The target was a DUF4258 domain-containing protein from Lachnospiraceae, and the sequence used may represent just one domain of it. The binding site covered a helix at its N-terminus and neighboring strands and loops. The binder was a nanobody of 117 residues.

Target sequence: MEIVDLIVGRLHETIRNGEIGLDYTFDCNREKNKSFDREYNLSISKKEEILLKLEREHYVKSEESMNKEHINDTVHIFKINEKLMPRYDELADYRLVCIYIKVTWPEGKEPMFIISFHEDEEI

Starting nanobody: QVQLQESGGGLVQPGGSLRLSCAASGSNIRLPIMGWYRQAPGKQRELVAAIDGSGYTAYADSVKGRFTISRDNAKNTVYLQMNSLKPEDTAVYYCTALAVGETELYWGQGTQVTVSS

Computed backbone of the complex, before any changes:
């Protein structure tokens, strides 16, 4: 067990033992999140499955929130590679996609907010 | 840069209690995670307990129910309350912190805890 595993462990506990809308929620207002869901036909359950695959090696860093009203909020950034089937290309095989994931516990409390869940712009 | 200053180590009898403190100092410090590692002679260093800025905690199985980690965010200080101490808790205890924007841990110099029968 390493110190970063505290972040991963909390994330896993929240998903496994929590209820969407109560203990965690996805930011549905970001266009990058919406377009990513459409491009790969991602269900909530698929995104939960991917979140449960996060481990220490996927952790990138923690940053301060850019939201001035929540200056004590810390965001945690992960990147994970997944094979995903593009929705609109019937002839395409699975693509290896690097997913950028950003989560926070606003004011340190539930619900955990998945701010970002979309393709990373860097390979 | 972050400096970590540990205090509170010492000699205690089995079944006794000890409280470790670790104060962080430095410019512009934000410490999303603080924690304690320990290293006993001839063993690998192991995580004992960790705490985030909201007070969410994790513990090694060997110390659950006996040790309590806490922090004072205003003082950038982390504490380890160690109860029901056993000889196998004898080790050098290291304070650690992960700062915003960093991927490497900051480490204290360590404080000796000895539980003698």
């Amino acid at each position: 067990m390493e110190i970063v595993d505290l972040i991963v462990g909390r994330l896993h506990e929240t998903i496994r033992n929590g209820e969407i809308g109560l203990d965690y929620t996805f930011d549905c207002n970001r266009e990058k999140n919406k377009s990513f869901d459409r491009e790969y036909n991602l269900s909530i359950s698929k995104k939960e499955e991917i979140l449960l695959k996060l481990e220490r090696e996927h952790y990138v860093k923690s940053e301060e929130s850019m939201n001035k009203e929540h200056i004590n909020d810390t965001v945690h950034i992960f990147k994970i590679n997944e094979k995903l089937m593009p929705r609109y290309d019937e002839l395409a095989d699975y693509r290896l996609v690097c997913i950028y994931i950003k989560v926070t516990w606003p004011e340190g409390k539930e619900p955990m907010f998945i701010i970002s869940f979309h393709e990373d712009e860097e390979i | 840069q972050v400096q970590l200053q540990e205090s509170g180590g010492g000699l205690v009898q089995p079944g006794g209690s000890l409280r470790l403190s670790c104060a962080a100092s430095g410019s512009n410090i934000r410490l999303p995670i603080m924690g304690w590692y320990r290293q006993a002679p001839g063993k690998q260093r192991e995580l004992v307990a960790a705490i985030d800025g909201s007070g969410y905690t994790a513990y090694a199985d060997s110390v659950k129910g006996r040790f309590t980690i806490s922090r004072d965010n205003a003082k950038n200080t982390v504490y380890l309350q160690m109860n029901s101490l056993k000889p196998e808790d004898t080790a050098v205890y290291y304070c650690t912190a992960l700062a915003v924007g960093e991927t490497e841990l900051y480490w204290g110099q360590g404080t000796q805890v000895t539980v003698s029968s």

All structures and binding effects here were model predictions, and experiments might show otherwise. Residues are numbered sequentially along each chain, not by an antibody scheme. Every substitution was made in the nanobody, on the best design so far, called the template.

## Mutant 1: position 56

Tyrosine 56 in CDR2 was changed to aspartate. The tyrosine lay against the target's Leu6 and Arg10 and hydrogen-bonded to its Glu13. The predicted verdict was strongly destabilizing for binding. No reliable pose emerged, so any explanation was tentative, but aspartate removed a broad ring and may have brought a negative charge too near Glu13.

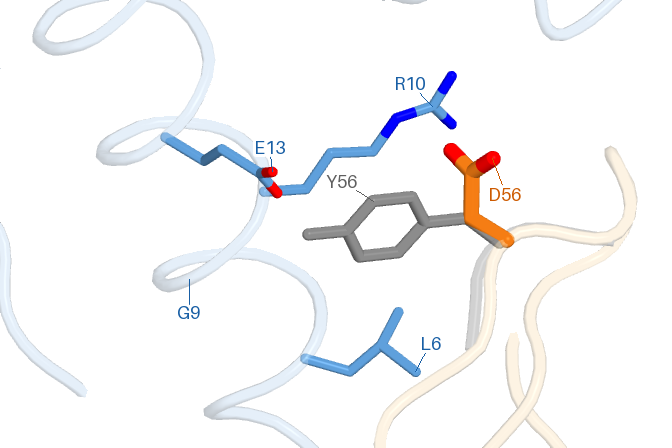
Tyrosine 56 (gray) to aspartate (orange), overlaid on the template's pose, with target Leu6, Arg10 and Glu13 (blue). Dashes in these pictures mark polar contacts in a single prediction; only those that persist from model to model count as bonds in the text.

## Mutant 2: position 58

Alanine 58 in CDR2, which touched the target's Leu6, became leucine. When this was modeled, the complex was stabilized. Leucine kept that contact and reached target Met1 and Asp5, although the binder's Ala50 and Leu98 lost touch with target Leu6 and Tyr59, respectively. The longer nonpolar side chain probably covered helix surface that alanine left exposed. This mutant became the template.

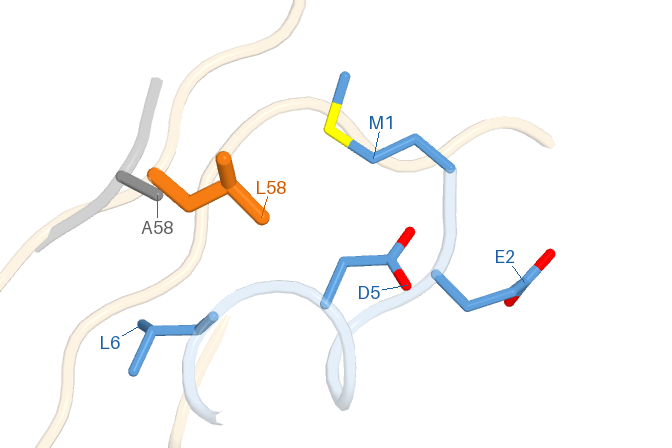
Alanine 58 to leucine, with target Met1, Asp5 and Leu6.

## Mutant 3: position 33

Isoleucine 33 in CDR1, resting on the target's Ile3 and Ile7, became asparagine. Carrying it, the binder was predicted to bind far worse than the template. Asparagine touched the same residues, while the binder's Ala50 lost contact with Ile3. Burying a polar amide against hydrocarbon likely cost it hydrogen bonds to water and offered none in return.

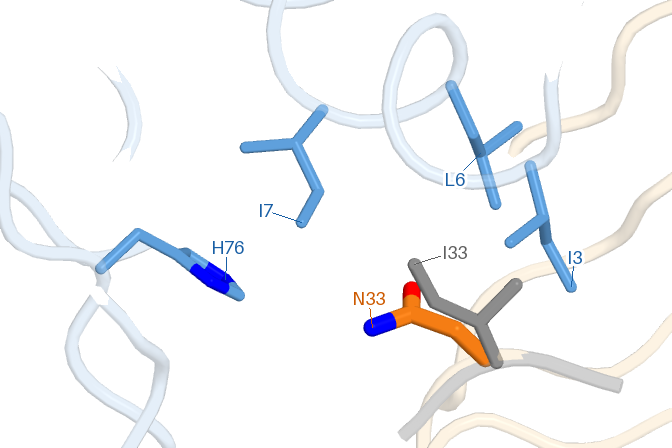
Isoleucine 33 to asparagine, with target Ile3 and Ile7.

## Mutant 4: positions 56 and 100

Tyrosine 56 became lysine, and valine 100 in CDR3 became threonine. The tyrosine contacted target Leu6, Arg10 and Glu13, and the valine target Glu63 and Glu64. Against the template, this mutant lost heavily on predicted affinity.

The pose shifted: Lys56 touched target Arg10 and formed a salt bridge with Asp23, while Thr100 met target Asn72. CDR3 gained other contacts, but the binder's framework Tyr37 lost its hydrogen bonds to target Glu2 and the Ile3 backbone. The new contacts apparently did not make up for the old, and neither substitution could be blamed alone.

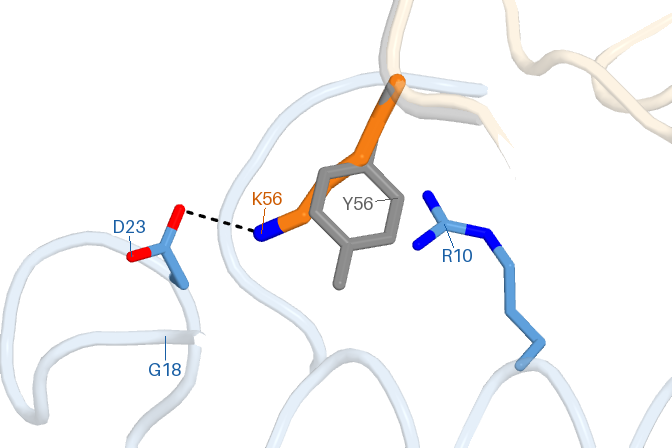
Tyrosine 56 to lysine, with the template overlaid on the new pose and target Arg10 and Asp23 shown.

## Mutant 5: position 52

Aspartate 52 in CDR2 was replaced by valine. It had touched the target's Leu6 and formed a salt bridge with its Arg10. In the model, engagement with the target faded sharply. The mutant could not be placed with confidence, but valine cannot pair with arginine's positive charge, a plausible cause.

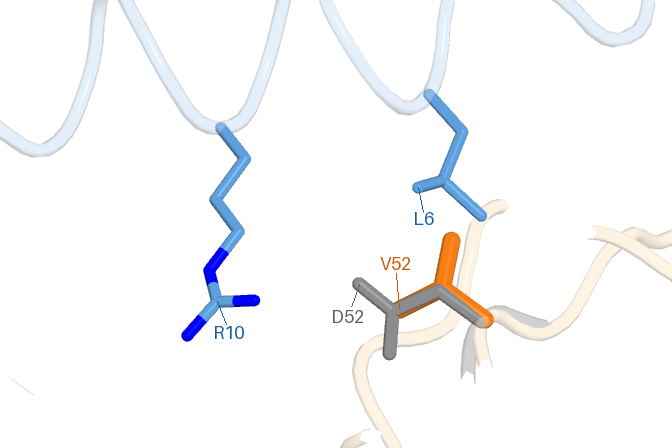
Aspartate 52 to valine, overlaid on the template's pose, with target Leu6 and Arg10.

## Mutant 6: position 50

Alanine 50 in CDR2, in contact with the target's Ile3, became valine. Computed affinity worsened greatly. Valine touched both Ile3 and Leu6 of the target, so the contacts did not explain the loss. Its branched side chain may have crowded a space that suited a methyl group.

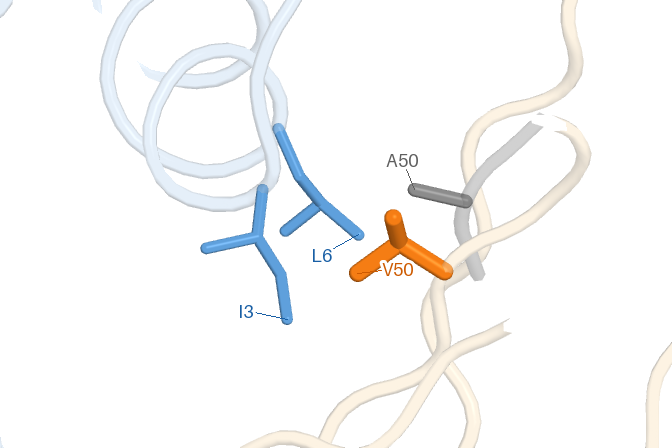
Alanine 50 to valine, with target Ile3 and Leu6.

## Mutant 7: position 58

Leucine 58, which lay across the target's Met1, Asp5 and Leu6, became phenylalanine. The prediction classed this as destabilizing for binding. The ring kept only Leu6, and the binder's Leu47 also lost target Met1. A rigid, flat ring probably fitted the start of the helix less well than leucine. Leu58 stayed.

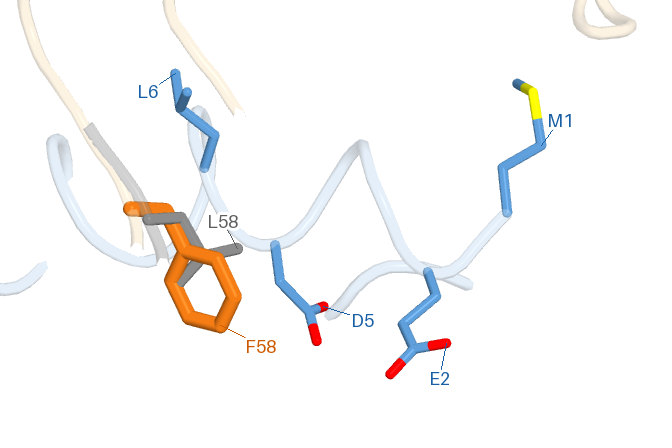
Leucine 58 to phenylalanine, with target Met1, Asp5 and Leu6.

## Mutant 8: position 56

Tyrosine 56, the partner of target Leu6, Arg10 and Glu13, became histidine. The modeled stability of the complex was essentially unaffected. Histidine retained only Arg10, while the binder's Arg30 gained a hydrogen bond to target Thr74. An aromatic ring against the arginine may therefore have mattered more than the bond to Glu13. The template kept its tyrosine.

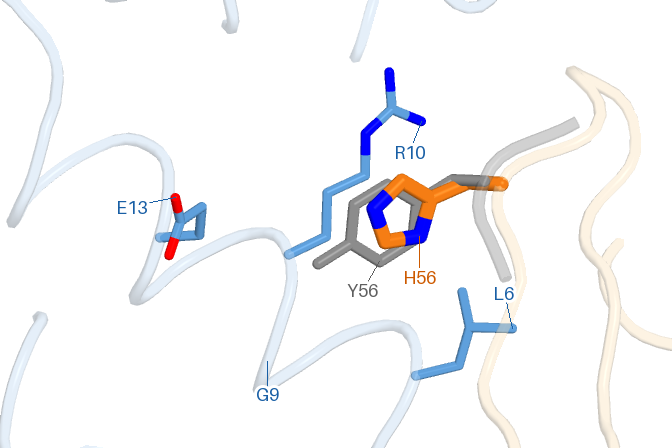
Tyrosine 56 to histidine, with target Leu6, Arg10 and Glu13.

## Mutant 9: position 56

The same tyrosine, with its contacts to target Leu6, Arg10 and Glu13, was changed to asparagine. With this substitution, the binder was expected to bind worse than the template. Like histidine, asparagine touched only Arg10, but here the binder's Ser54 also lost its hydrogen bond to that arginine. A small amide perhaps supported the arginine less well than a ring.

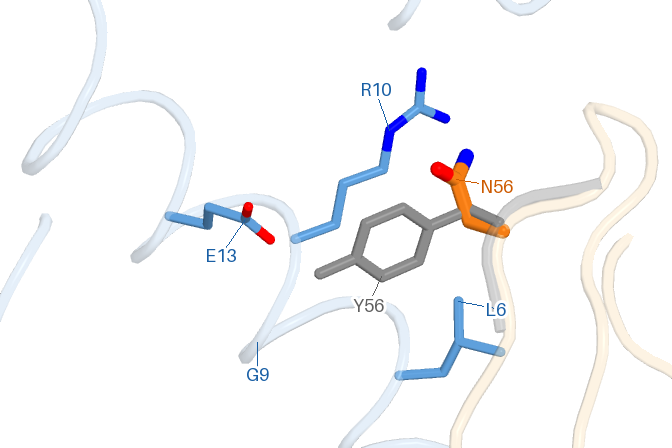
Tyrosine 56 to asparagine, with target Leu6, Arg10 and Glu13.

## Mutant 10: positions 56 and 101

Tyrosine 56 became arginine, and glycine 101 in CDR3 became proline. The tyrosine contacted target Leu6, Arg10 and Glu13, while the glycine made a backbone-to-backbone hydrogen bond with target Ser62. The mutant fell far behind the template on predicted affinity, and no dependable pose was found. Arginine might have repelled target Arg10, and proline, which is rigid and lacks an amide hydrogen, might have disrupted the backbone pairing. The effects could not be separated.

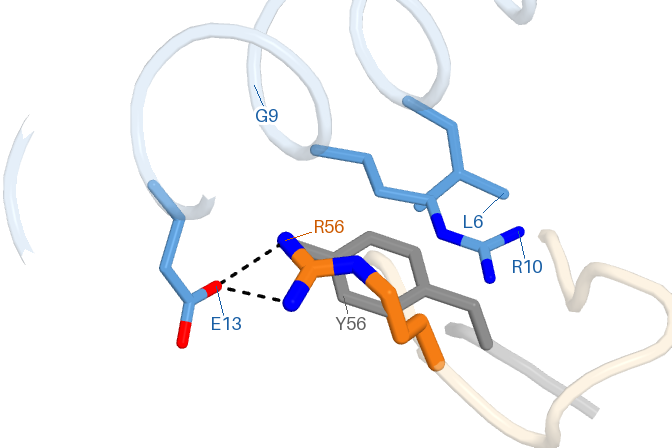
Tyrosine 56 to arginine, with target Leu6, Arg10 and Glu13.

## Mutant 11: position 54

Serine 54 in CDR2 became aspartate. The serine hydrogen-bonded to the target's Arg10 and touched its Gly108, bonding to the backbone there. Predicted engagement with the target intensified. Aspartate gave up Gly108 but lay against Arg10 and formed a salt bridge with it, as the binder's Asp52 already did. The added charge pairing likely outweighed the lost contact, and Asp54 joined Leu58 in the template.

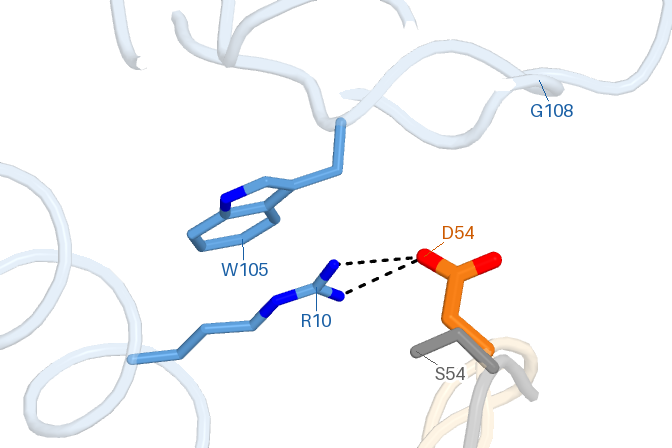
Serine 54 to aspartate, with target Arg10 and Gly108.

## Mutant 12: position 52

Aspartate 52, which touched target Leu6 and paired with target Arg10, became tyrosine. Modeled affinity dropped steeply. The binder adopted a different pose, with tyrosine against Arg10 and hydrogen-bonded to the Leu6 backbone. Together with the valine result, this suggested that the position needed a compact, negatively charged side chain, even with Asp54 nearby.

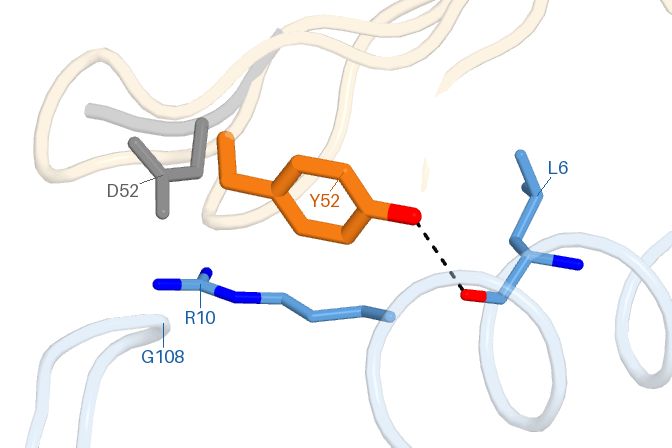
Aspartate 52 to tyrosine, with the template overlaid on the new pose and target Leu6 and Arg10 shown.

## Mutant 13: position 101

Glycine 101, whose backbone bonded to that of target Ser62, became serine. The computed verdict was neutral for binding. The hydrogen bond survived, presumably because it needed only main-chain atoms and a small side chain did not interfere. The template retained glycine.

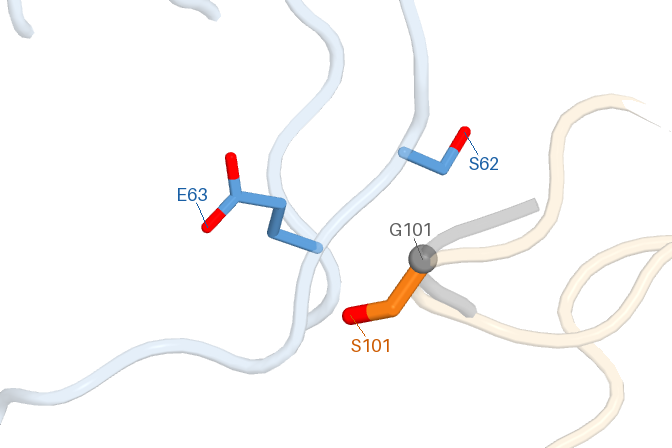
Glycine 101 to serine, with target Ser62 and Glu63.

## Mutant 14: position 58

Leucine 58, in contact with target Met1, Asp5 and Leu6, was changed to tryptophan. In the model, the complex was destabilized. Tryptophan touched only Met1. As with phenylalanine, a larger side chain reached less of the helix, suggesting that shape mattered more here than nonpolar bulk.

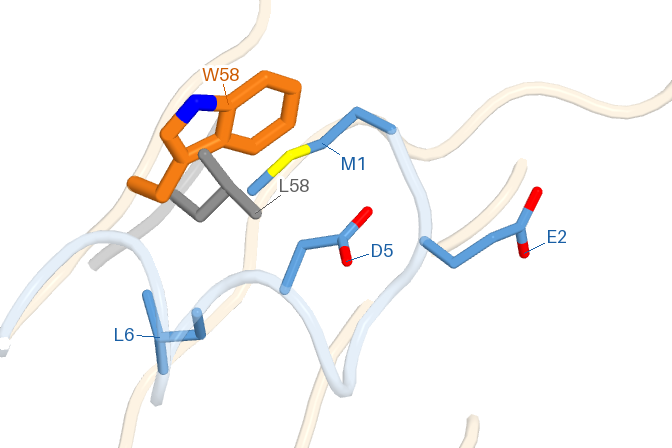
Leucine 58 to tryptophan, with target Met1, Asp5 and Leu6.

## Mutant 15: positions 51 and 98

Isoleucine 51 in CDR2 became phenylalanine, and leucine 98 in CDR3 became isoleucine. The former only grazed target Leu6, and the latter lightly brushed target Val4, Tyr59 and Ser62. Carrying both, the binder was predicted to bind much worse than the template.

Phe51 remained marginal, Ile98 settled against target Ile3 and Val4, and the binder's Tyr37 and Thr96 gained contacts with target Glu2 and Ile3, respectively. These gains did not account for the outcome. Either substitution might have strained the nanobody itself.

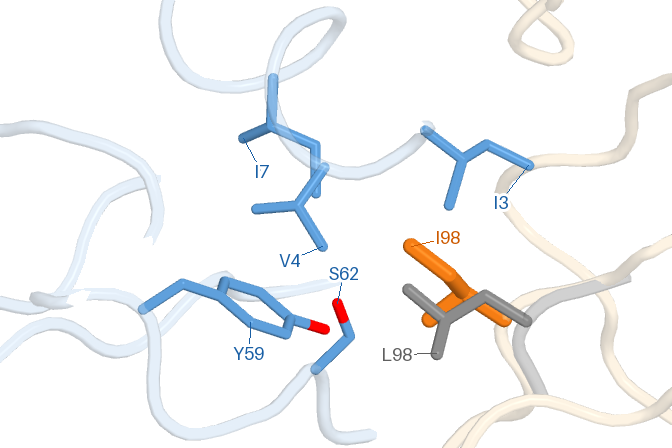
Leucine 98 to isoleucine, with target Ile3, Val4, Tyr59 and Ser62.

## Mutant 16: positions 33 and 56

Isoleucine 33, against target Ile3 and Ile7, became valine, and tyrosine 56, against target Leu6, Arg10 and Glu13, became lysine. This mutant lost to the template on computed affinity. Valine preserved its predecessor's contacts. Lysine lost Leu6 but stayed beside Arg10 and formed a salt bridge with Glu13. Losing the ring and placing a positive charge next to arginine may have cost more than the bridge returned, though valine's share was unknown.

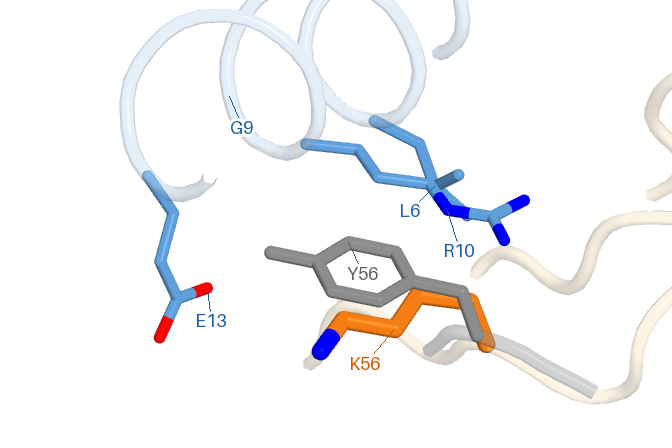
Tyrosine 56 to lysine, with target Leu6, Arg10 and Glu13.

## Mutant 17: positions 96 and 101

In CDR3, threonine 96 became tyrosine and glycine 101 became leucine. The threonine made only glancing contact with target Ile3, and the glycine bonded to the backbone of target Ser62. Modeled engagement with the target weakened greatly.

Tyr96 rested on Ile3, but the binder's Tyr37 and Leu47 no longer did, and Leu101 lost the backbone bond. The binder's Thr103 gained target Lys61, while its Arg30 lost close contact with target Glu64. Either bulky replacement, or both, could have disturbed the fit.

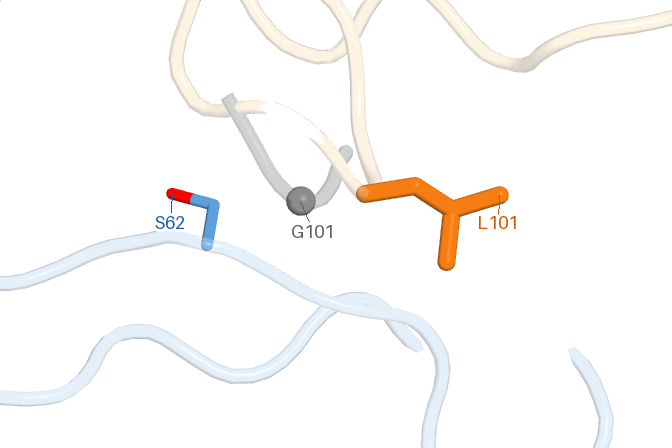
Glycine 101 to leucine, with target Ser62.

## Mutant 18: positions 30 and 33

In CDR1, arginine 30 became lysine and isoleucine 33 became valine. The arginine formed a salt bridge with target Glu64 and hydrogen-bonded to target Thr74 and the Asn72 backbone, while the isoleucine touched target Ile3 and Ile7. Predicted affinity improved. Both new residues kept all these interactions, so the contacts offered no explanation. Slightly smaller side chains of the same character may have fitted more easily, but neither was tested alone. Both were carried forward.

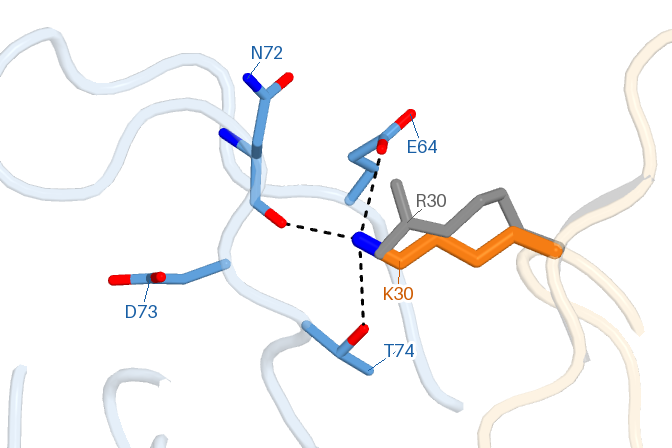
Arginine 30 to lysine, with target Glu64, Asn72 and Thr74.

## The final design

The best design overall carried Lys30, Val33, Asp54 and Leu58. It was predicted to bind far better than the starting nanobody, and its interface was modeled with confidence.

Final nanobody: QVQLQESGGGLVQPGGSLRLSCAASGSNIKLPVMGWYRQAPGKQRELVAAIDGDGYTLYADSVKGRFTISRDNAKNTVYLQMNSLKPEDTAVYYCTALAVGETELYWGQGTQVTVSS

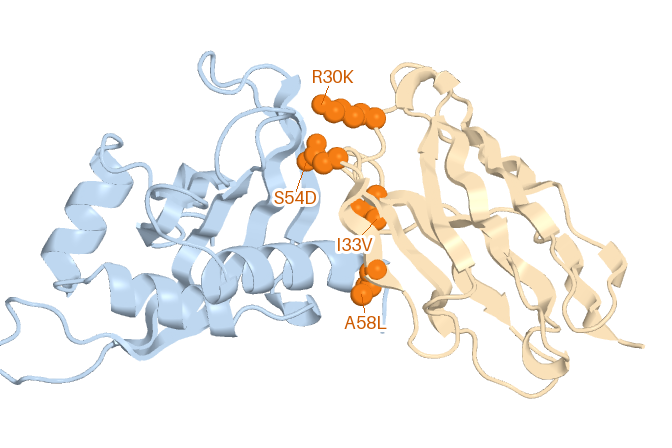
The final complex, with the target pale blue, the binder pale orange and the side chains that differ from the start as orange spheres.

## What the target wanted from a binder

Along the target's N-terminal helix, the predictions favored nonpolar side chains of well-matched size: valine or isoleucine at binder position 33 against Ile3 and Ile7, alanine at 50, and leucine at 58 across Met1, Asp5 and Leu6. The binder's Tyr37, Leu47 and Leu105 also met this helix but were never varied.

Around the target's Arg10, they favored aspartates at binder positions 52 and 54 and a ring, tyrosine or histidine, at 56. On the strand side, the favored designs kept a positive residue at 30 for target Glu64 and a small one at 101, glycine or serine, that preserved backbone pairing with target Ser62.

The predictions argued against a polar amide at 33, added bulk at 50, aromatic rings at 58, loss of the charge at 52, and aspartate or asparagine at 56. Positive residues at 56 and proline or leucine at 101 also looked unpromising, although they were tried only alongside other substitutions.